The target is a tetratricopeptide repeat-containing protein from Micromonospora haikouensis, or possibly one domain of it. The site is a mostly helical surface where arginines lie among a tyrosine and small nonpolar patches.

Target sequence: MYLNRTLRLVPTTKVRDRATYVIRRASAQAQLGEADHAASLLAEAIPLIREAPSERNLRRVVRARQRLPFTKIDPRARALDAQLATLGA

The starting binder, a 68-residue minibinder with two helices joined by a loop: SLKEIRKLLKALRSQLDQDDELIAKLKAQGLTEETIEFEKERKKFKKFVKKEEKEVKKEEKEEEKKEQ

A model of the two together, with the target as the first chain:
Amino acid sequence: MYLNRTLRLVPTTKVRDRATYVIRRASAQAQLGEADHAASLLAEAIPLIREAPSERNLRRVVRARQRLPFTKIDPRARALDAQLATLGA
Amino acid sequence: SLKEIRKLLKALRSQLDQDDELIAKLKAQGLTEETIEFEKERKKFKKFVKKEEKEVKKEEKEEEKKEQ
């Protein structure tokens, strides 16, 4: 709620850049083995991608999600996959 | 409001400051390409955050003058 309201005060091009930054942080954490932290960051990125759609960011978030070591039944994976579906991925 | 924007910028600044440790860890594990890409995005976003911090500070001073 609060984050969404704040995002509307920031130009769309900066929302897209913030999404890229957050996804890169998620990828870095995943590469370091911090899967829970990476999943949380991807969840933060999805509303940013929704607000400022970008094909590159969509590919980045999908790729990062696929690298996480969660099974499909894991609640973290199910939550992320539900959010990703809203982006038309 | 300016208060909400200031809180967001403070949180973003805190994340940017923490990135030095994250970058060091990536380098220690030899994740060179990930490090380069992350440093690029961090640098761009740091410039944005710095610019916005200046604008908020300027607008806060203008509001203080109006209240006096």

All structures and binding effects described here are inferred by computation, and none has been observed in an experiment.

In the middle of the site are the target's Arg18, Tyr21, Arg24 and Arg25. Its Leu3, Thr6, Leu9 and Val10 lie toward one end, and its Ala28, Gln31 and Leu32 toward the other. Each variant is made from, and compared with, the best design so far, called the incumbent. Mutations always refer to the binder.

We begin with Glu4→Arg, Leu8→Ile, Asp19→Ala and Leu26→Phe, all in the first helix. Glu4 forms a salt bridge with the target's Arg5, Leu8 rests on its Thr6, and Leu26 covers its Ala28 and Leu32. Asp19 lies against and hydrogen-bonds to target Tyr21 while pairing with Arg25. Predicted binding is much weaker, and no reliable pose emerges. Removing two acids that face arginines is a plausible cause, but the blame cannot be divided among four mutations.

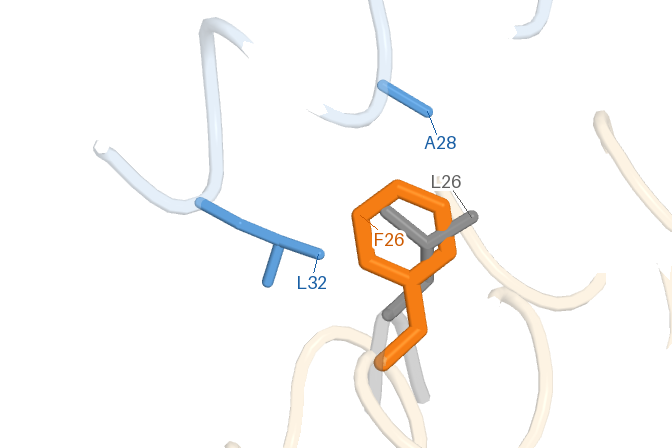
Leu26→Phe beside target Ala28 and Leu32, with the old side chain in gray, the new one in orange and target residues in blue. Only one of the repeated predictions is pictured each time, with dashes for its possible hydrogen bonds; the text follows the consensus of the predictions, so the two can differ.

Leu12→Trp enlarges a first-helix residue that only grazes the target's Arg18. The modelled interaction gets much stronger, and this variant becomes the incumbent. The tryptophan lies against Arg18, and nearby binder residues engage too: Gln15 hydrogen-bonds to Arg18 and leans on Arg25, while Gln18 hydrogen-bonds to Arg25. A broad indole ring is a good partner for arginine, and it probably fills space that leucine leaves open, helping to seat the helix.

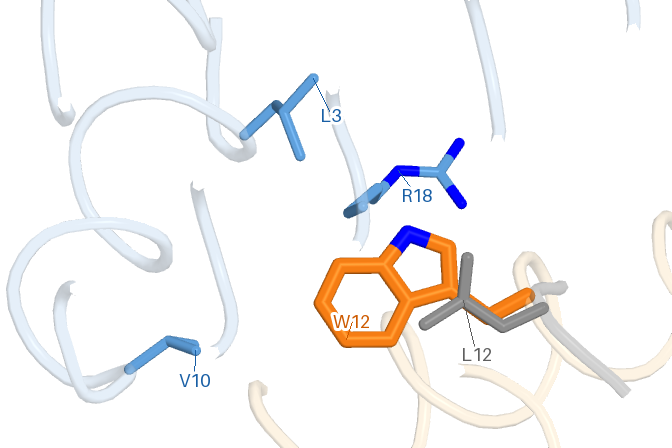
Leu12→Trp with target Leu3, Val10 and Arg18.

Gln15→His replaces the glutamine that now touches both target Arg18 and Arg25. It is predicted to weaken binding greatly. Histidine makes only glancing contact with Tyr21 and Arg25, and binder residues 8, 41 and 48 lose their respective contacts with target Thr6, Tyr21 and Val10. Such scattered losses suggest that the rigid ring fits poorly and shifts the whole binder.

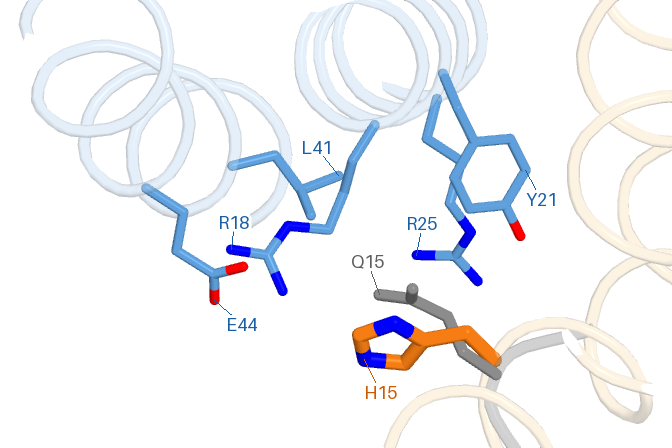
Gln15→His among target Arg18, Tyr21, Arg25 and Glu44.

With Trp12→Ile, a branched aliphatic side chain replaces the ring lying on target Arg18. The change is computed to be highly unfavorable, leaving no dependable model of the complex. Like leucine, isoleucine presumably lacks the reach and flat face that tryptophan offers.

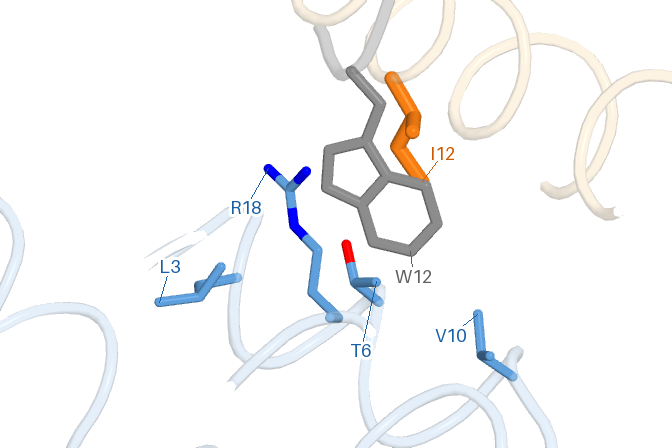
Trp12→Ile near target Leu3, Thr6, Val10 and Arg18.

The next variant combines Gln15→Glu and Leu22→Ile. Gln15 still bridges the target's Arg18 and Arg25, and Leu22, further along the helix, touches its Ala28. Predicted binding is stronger, so both mutations are carried forward. Glu15 forms a salt bridge with Arg18 and keeps the Arg25 contact, though it sits near the like charge of target Glu44. Ile22 settles on target Arg25 and Gln29, while the binder's own Gln29 leaves Leu32. Either the charge pair or the repacking could account for the gain.

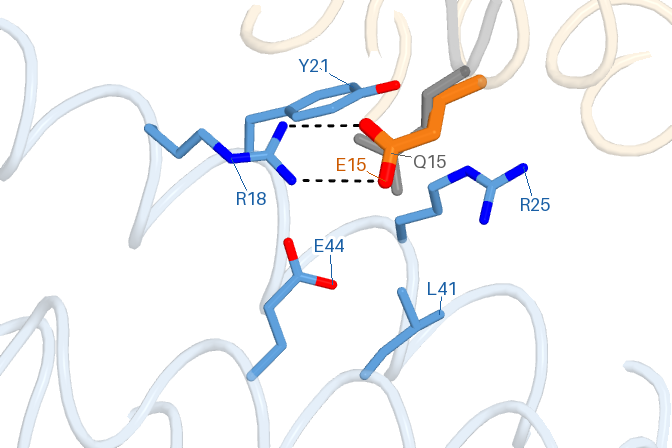
Gln15→Glu with target Arg18, Tyr21, Arg25 and Glu44.

Ile5→Arg and Glu15→Ile alter a residue that brushes target Thr6 and Leu9 and the acid paired with Arg18. Together they are expected to hurt binding. The binder's new Arg5 finds no lasting partner, and Ile15 turns to target Leu3 and Tyr21. Binder Glu34 gains a hydrogen bond to Gln31, but Trp12 comes off Arg18, and binder Leu16 and Arg42 come off Tyr21. This loosened center may be the cost, although neither mutation is tested alone.

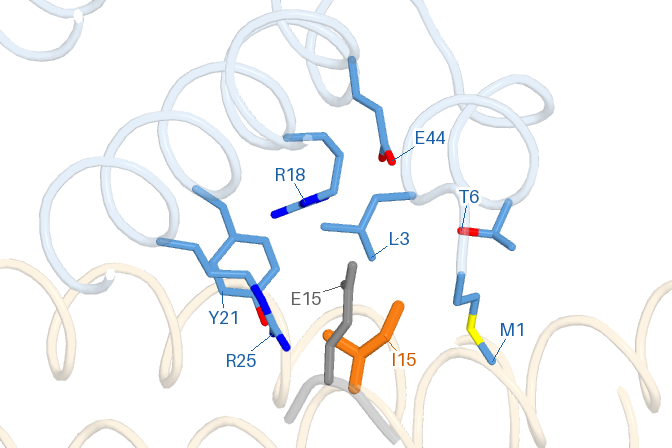
Glu15→Ile with target Leu3, Arg18, Tyr21, Arg25 and Glu44.

Asp19→Ile puts a nonpolar group in place of the acid that engages target Tyr21 and Arg25. The modelled interaction gets far weaker, with no trustworthy pose. Here a single mutation is responsible. Isoleucine can neither accept the tyrosine's hydrogen bond nor balance the arginine's charge, so those polar interactions appear to anchor the binder.

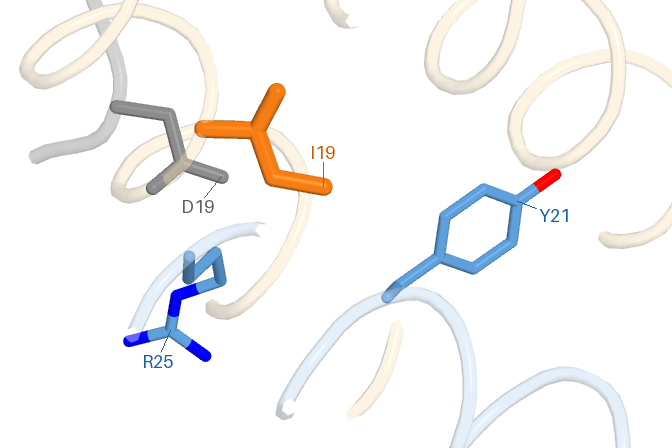
Asp19→Ile beside target Tyr21 and Arg25.

In the binder's loop, Leu31→Phe enlarges a residue that just reaches the target's Gln31. Predicted binding is essentially unchanged, and the incumbent stays. The ring covers both Gln31 and Leu32, but extra contact at this edge of the site seems to count for little.

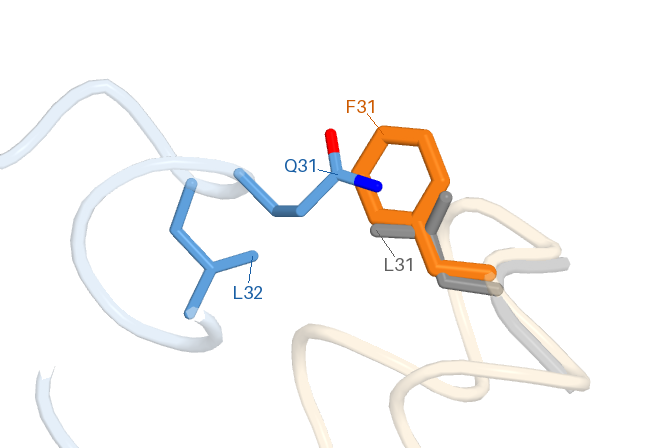
Leu31→Phe next to target Gln31 and Leu32.

Glu37→Leu and Phe48→Tyr both fall in the second helix. Glu37 lies along target Arg24 and forms a salt bridge with it, and Phe48 sits on target Val10 and Lys14. The pair is predicted to strengthen binding and joins the incumbent. Leu37 still lies against Arg24, and Tyr48 keeps the same partners as the phenylalanine. The contacts do not explain the gain, but they show that this salt bridge can be spared, perhaps because arginine's aliphatic stem also suits a nonpolar neighbor.

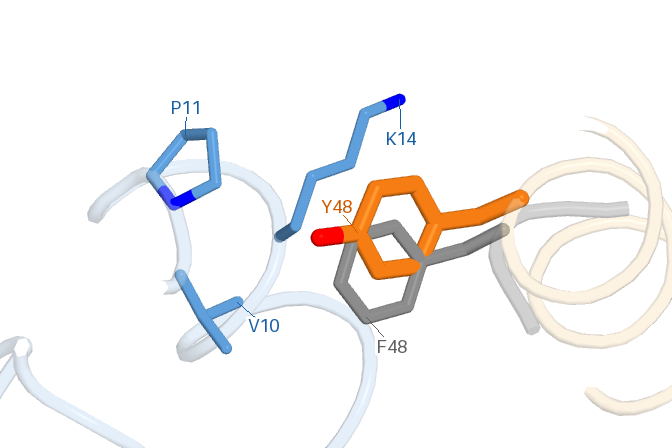
Phe48→Tyr with target Val10, Pro11 and Lys14.

Now take Ser1→Arg and Phe45→Met. The terminal serine scarcely meets target Leu9, whereas Phe45 in the second helix presses on target Arg18 and Tyr21. The combination is computed to be unfavorable. Both new residues keep the old partners, yet binder Leu8, Phe38 and Arg42 lose touch with target Leu3, Ala28 and Tyr21, respectively. Flexible methionine may brace the helix less well, though the added arginine could also contribute.

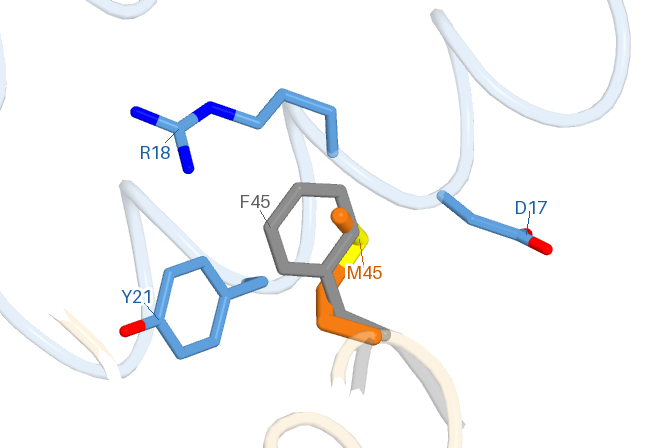
Phe45→Met against target Asp17, Arg18 and Tyr21.

Leu8→Trp and Asp19→Leu change the leucine resting on target Leu3 and Thr6 and the acid holding Tyr21 and Arg25. Predicted binding is far weaker, and the binder cannot be placed with confidence. Given the result for Asp19→Ile, losing the acid is probably enough, so we learn little about tryptophan at position 8.

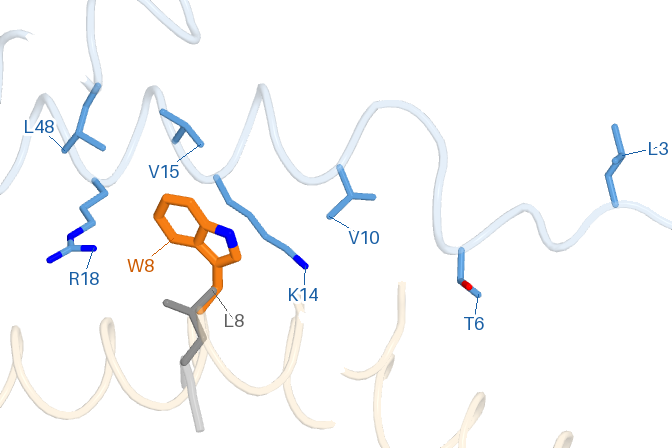
Leu8→Trp near target Leu3, Thr6, Val10 and Arg18.

Another variant brings together Ile5→Glu, Glu15→Phe, Glu41→Leu and Phe45→Met. Beforehand, Ile5 touches target Leu9, Glu15 pairs with Arg18, Glu41 spans Thr20, Tyr21 and Arg24, and Phe45 covers Arg18 and Tyr21. These mutations are expected to hurt binding badly. Phe15 wedges among target Tyr21, Val22, Arg25 and Leu41, the binder's Leu41 no longer reaches Arg24, and Met45 adds Asp17. Binder Lys44 gains a salt bridge to Asp17, but Leu8 loses its partners and Asp19 no longer packs against Tyr21. As with histidine, a ring at position 15 may displace its neighbors, although the other mutations cloud that reading.

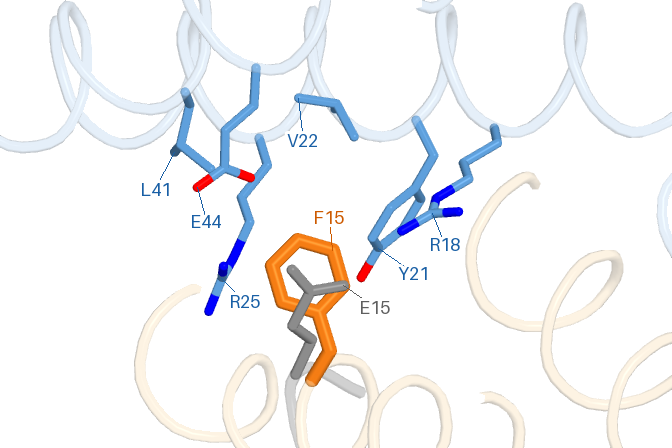
Glu15→Phe among target Arg18, Tyr21, Val22, Arg25, Leu41 and Glu44.

Leu2→Arg, Leu8→Ala, Trp12→Leu and Phe45→Glu arrive as a group. Leu2 has no regular partner, Leu8 touches target Leu3 and Thr6, Trp12 touches Leu7 and Arg18, and Phe45 touches Arg18 and Tyr21. The modelled interaction gets much weaker, and no convincing pose remains. Undoing the tryptophan is the leading suspect, and stripping nonpolar surface from positions 8 and 45 may add to the damage.

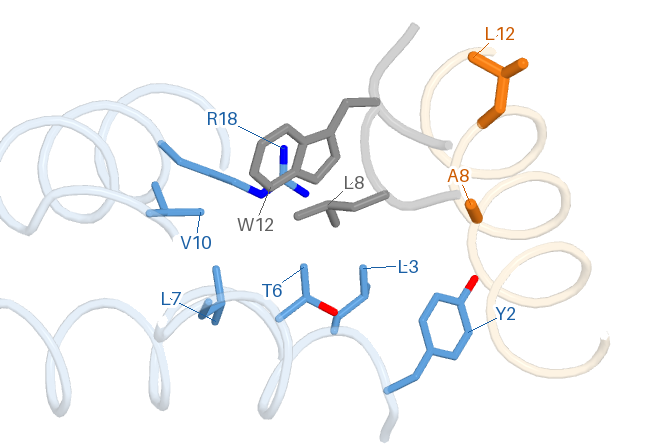
Trp12→Leu and Leu8→Ala, laid onto the earlier design's pose, with target Leu3, Thr6, Leu7, Val10 and Arg18.

Consider next Leu31→Phe, Glu34→Ile, Phe45→Ile and Glu64→Lys. Leu31 meets target Gln31, and Glu34 lies over Ser27, Ala28 and Gln31, hydrogen-bonding to the Ala28 backbone. Phe45 rests on target Arg18 and Tyr21, while Glu64 makes no persistent contact. Predicted binding is stronger, and all four pass into the incumbent. Phe31 adds target Leu32, Ile34 sits on Ser27 and Ala28, and Ile45 extends to Asp17. Lys64 stays clear of the target, and binder Tyr48 picks up Pro11. Compact nonpolar side chains may fit well at 34 and 45, but neither can be credited separately.

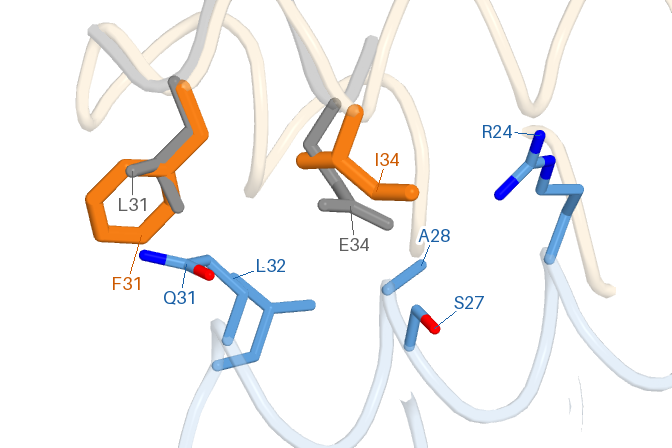
Glu34→Ile and Leu31→Phe with target Arg24, Ser27, Ala28, Gln31 and Leu32.

Leu8→Ile and Glu15→Asn reshape the residue on target Leu3 and Thr6 and neutralize the partner of Arg18. This pairing is predicted to weaken binding. Ile8 loses steady contact, and Asn15 only skims Tyr21 and Arg25. Binder Trp12 gains Tyr21 and Leu26 gains Gln31, but Leu16 and Arg42 leave Tyr21, Tyr48 leaves Val10, and Glu41 approaches the like-charged target Asp17. Neither replacement seems to fill its predecessor's place, and either could be responsible.

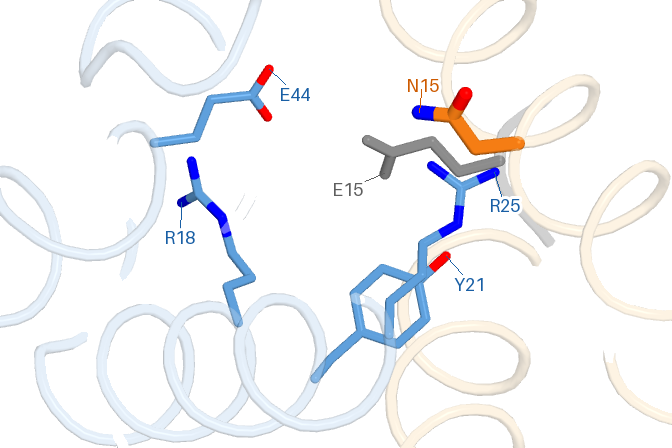
Glu15→Asn with target Arg18, Tyr21, Arg25 and Glu44.

Phe31→Leu restores the original loop residue in place of the ring on target Gln31 and Leu32. The computed effect is about neutral, so Phe31 is kept. Leucine touches only Gln31. The swap has now made little difference in either direction, which suggests that the earlier four-mutation gain came from its other members.

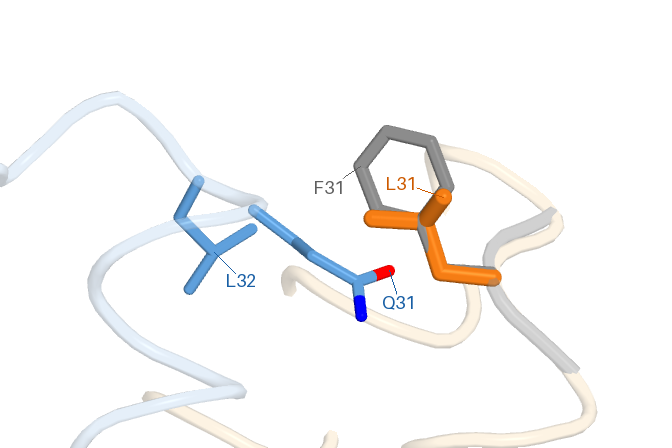
Phe31→Leu beside target Gln31 and Leu32.

Glu15→Val removes the acid that pairs with target Arg18 and lies near Glu44. Predicted binding stays about the same, and the incumbent stands. Val15 touches target Leu3, and binder Leu8 moves from Thr6 to Arg5 and Leu9. The binder's Leu9 takes over from Ile5 on target Leu9, and Trp12 comes off Arg18. Neither the salt bridge nor that particular tryptophan contact is therefore indispensable in the model. New packing and relief from Glu44 repulsion may make up for them.

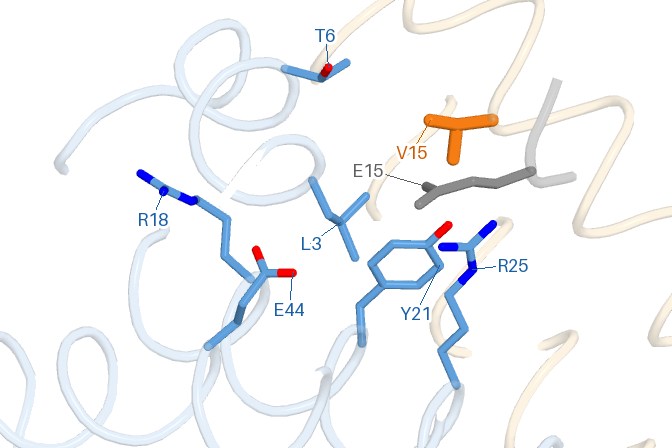
Glu15→Val with target Leu3, Thr6, Arg18, Tyr21, Arg25 and Glu44.

The best design overall carries Leu12→Trp, Gln15→Glu, Leu22→Ile, Leu31→Phe, Glu34→Ile, Glu37→Leu, Phe45→Ile, Phe48→Tyr and Glu64→Lys. Its interface is modelled with confidence, and its predicted binding is much stronger than that of the starting binder.

Its sequence: SLKEIRKLLKAWRSELDQDDEIIAKLKAQGFTEITILFEKERKKIKKYVKKEEKEVKKEEKEEKKKEQ

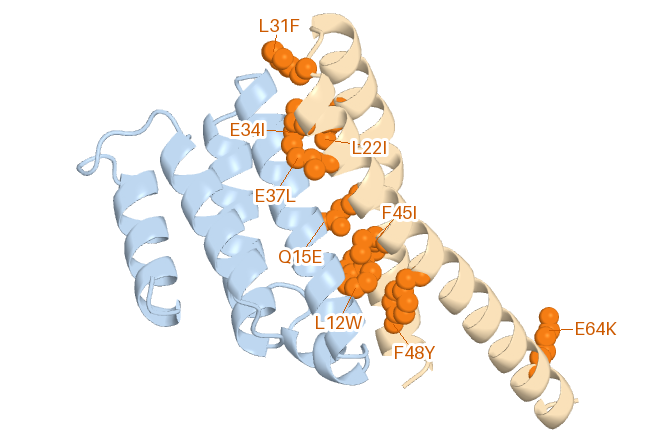
The whole final complex, with the target in pale blue, the binder in pale orange and side chains that differ from the start as orange spheres.

For this target, the predictions most clearly favor two binder residues: a large aromatic tryptophan at position 12, near target Val10 and Arg18, and an aspartate at 19, engaging Tyr21 and Arg25. Position 15 accommodates glutamate or valine. Binder Leu16, Phe38, Glu41 and Arg42 surround target Tyr21, and several variants with weaker predicted binding disturb that cluster.

On evidence from combined mutations, the predictions also favor leucine at 8, isoleucine at 22, 34 and 45, leucine at 37 and tyrosine at 48, while loop position 31 takes leucine or phenylalanine about equally. They argue against smaller aliphatic residues at 12, nonpolar replacements at 19, rings at 15 and, less certainly, methionine at 45.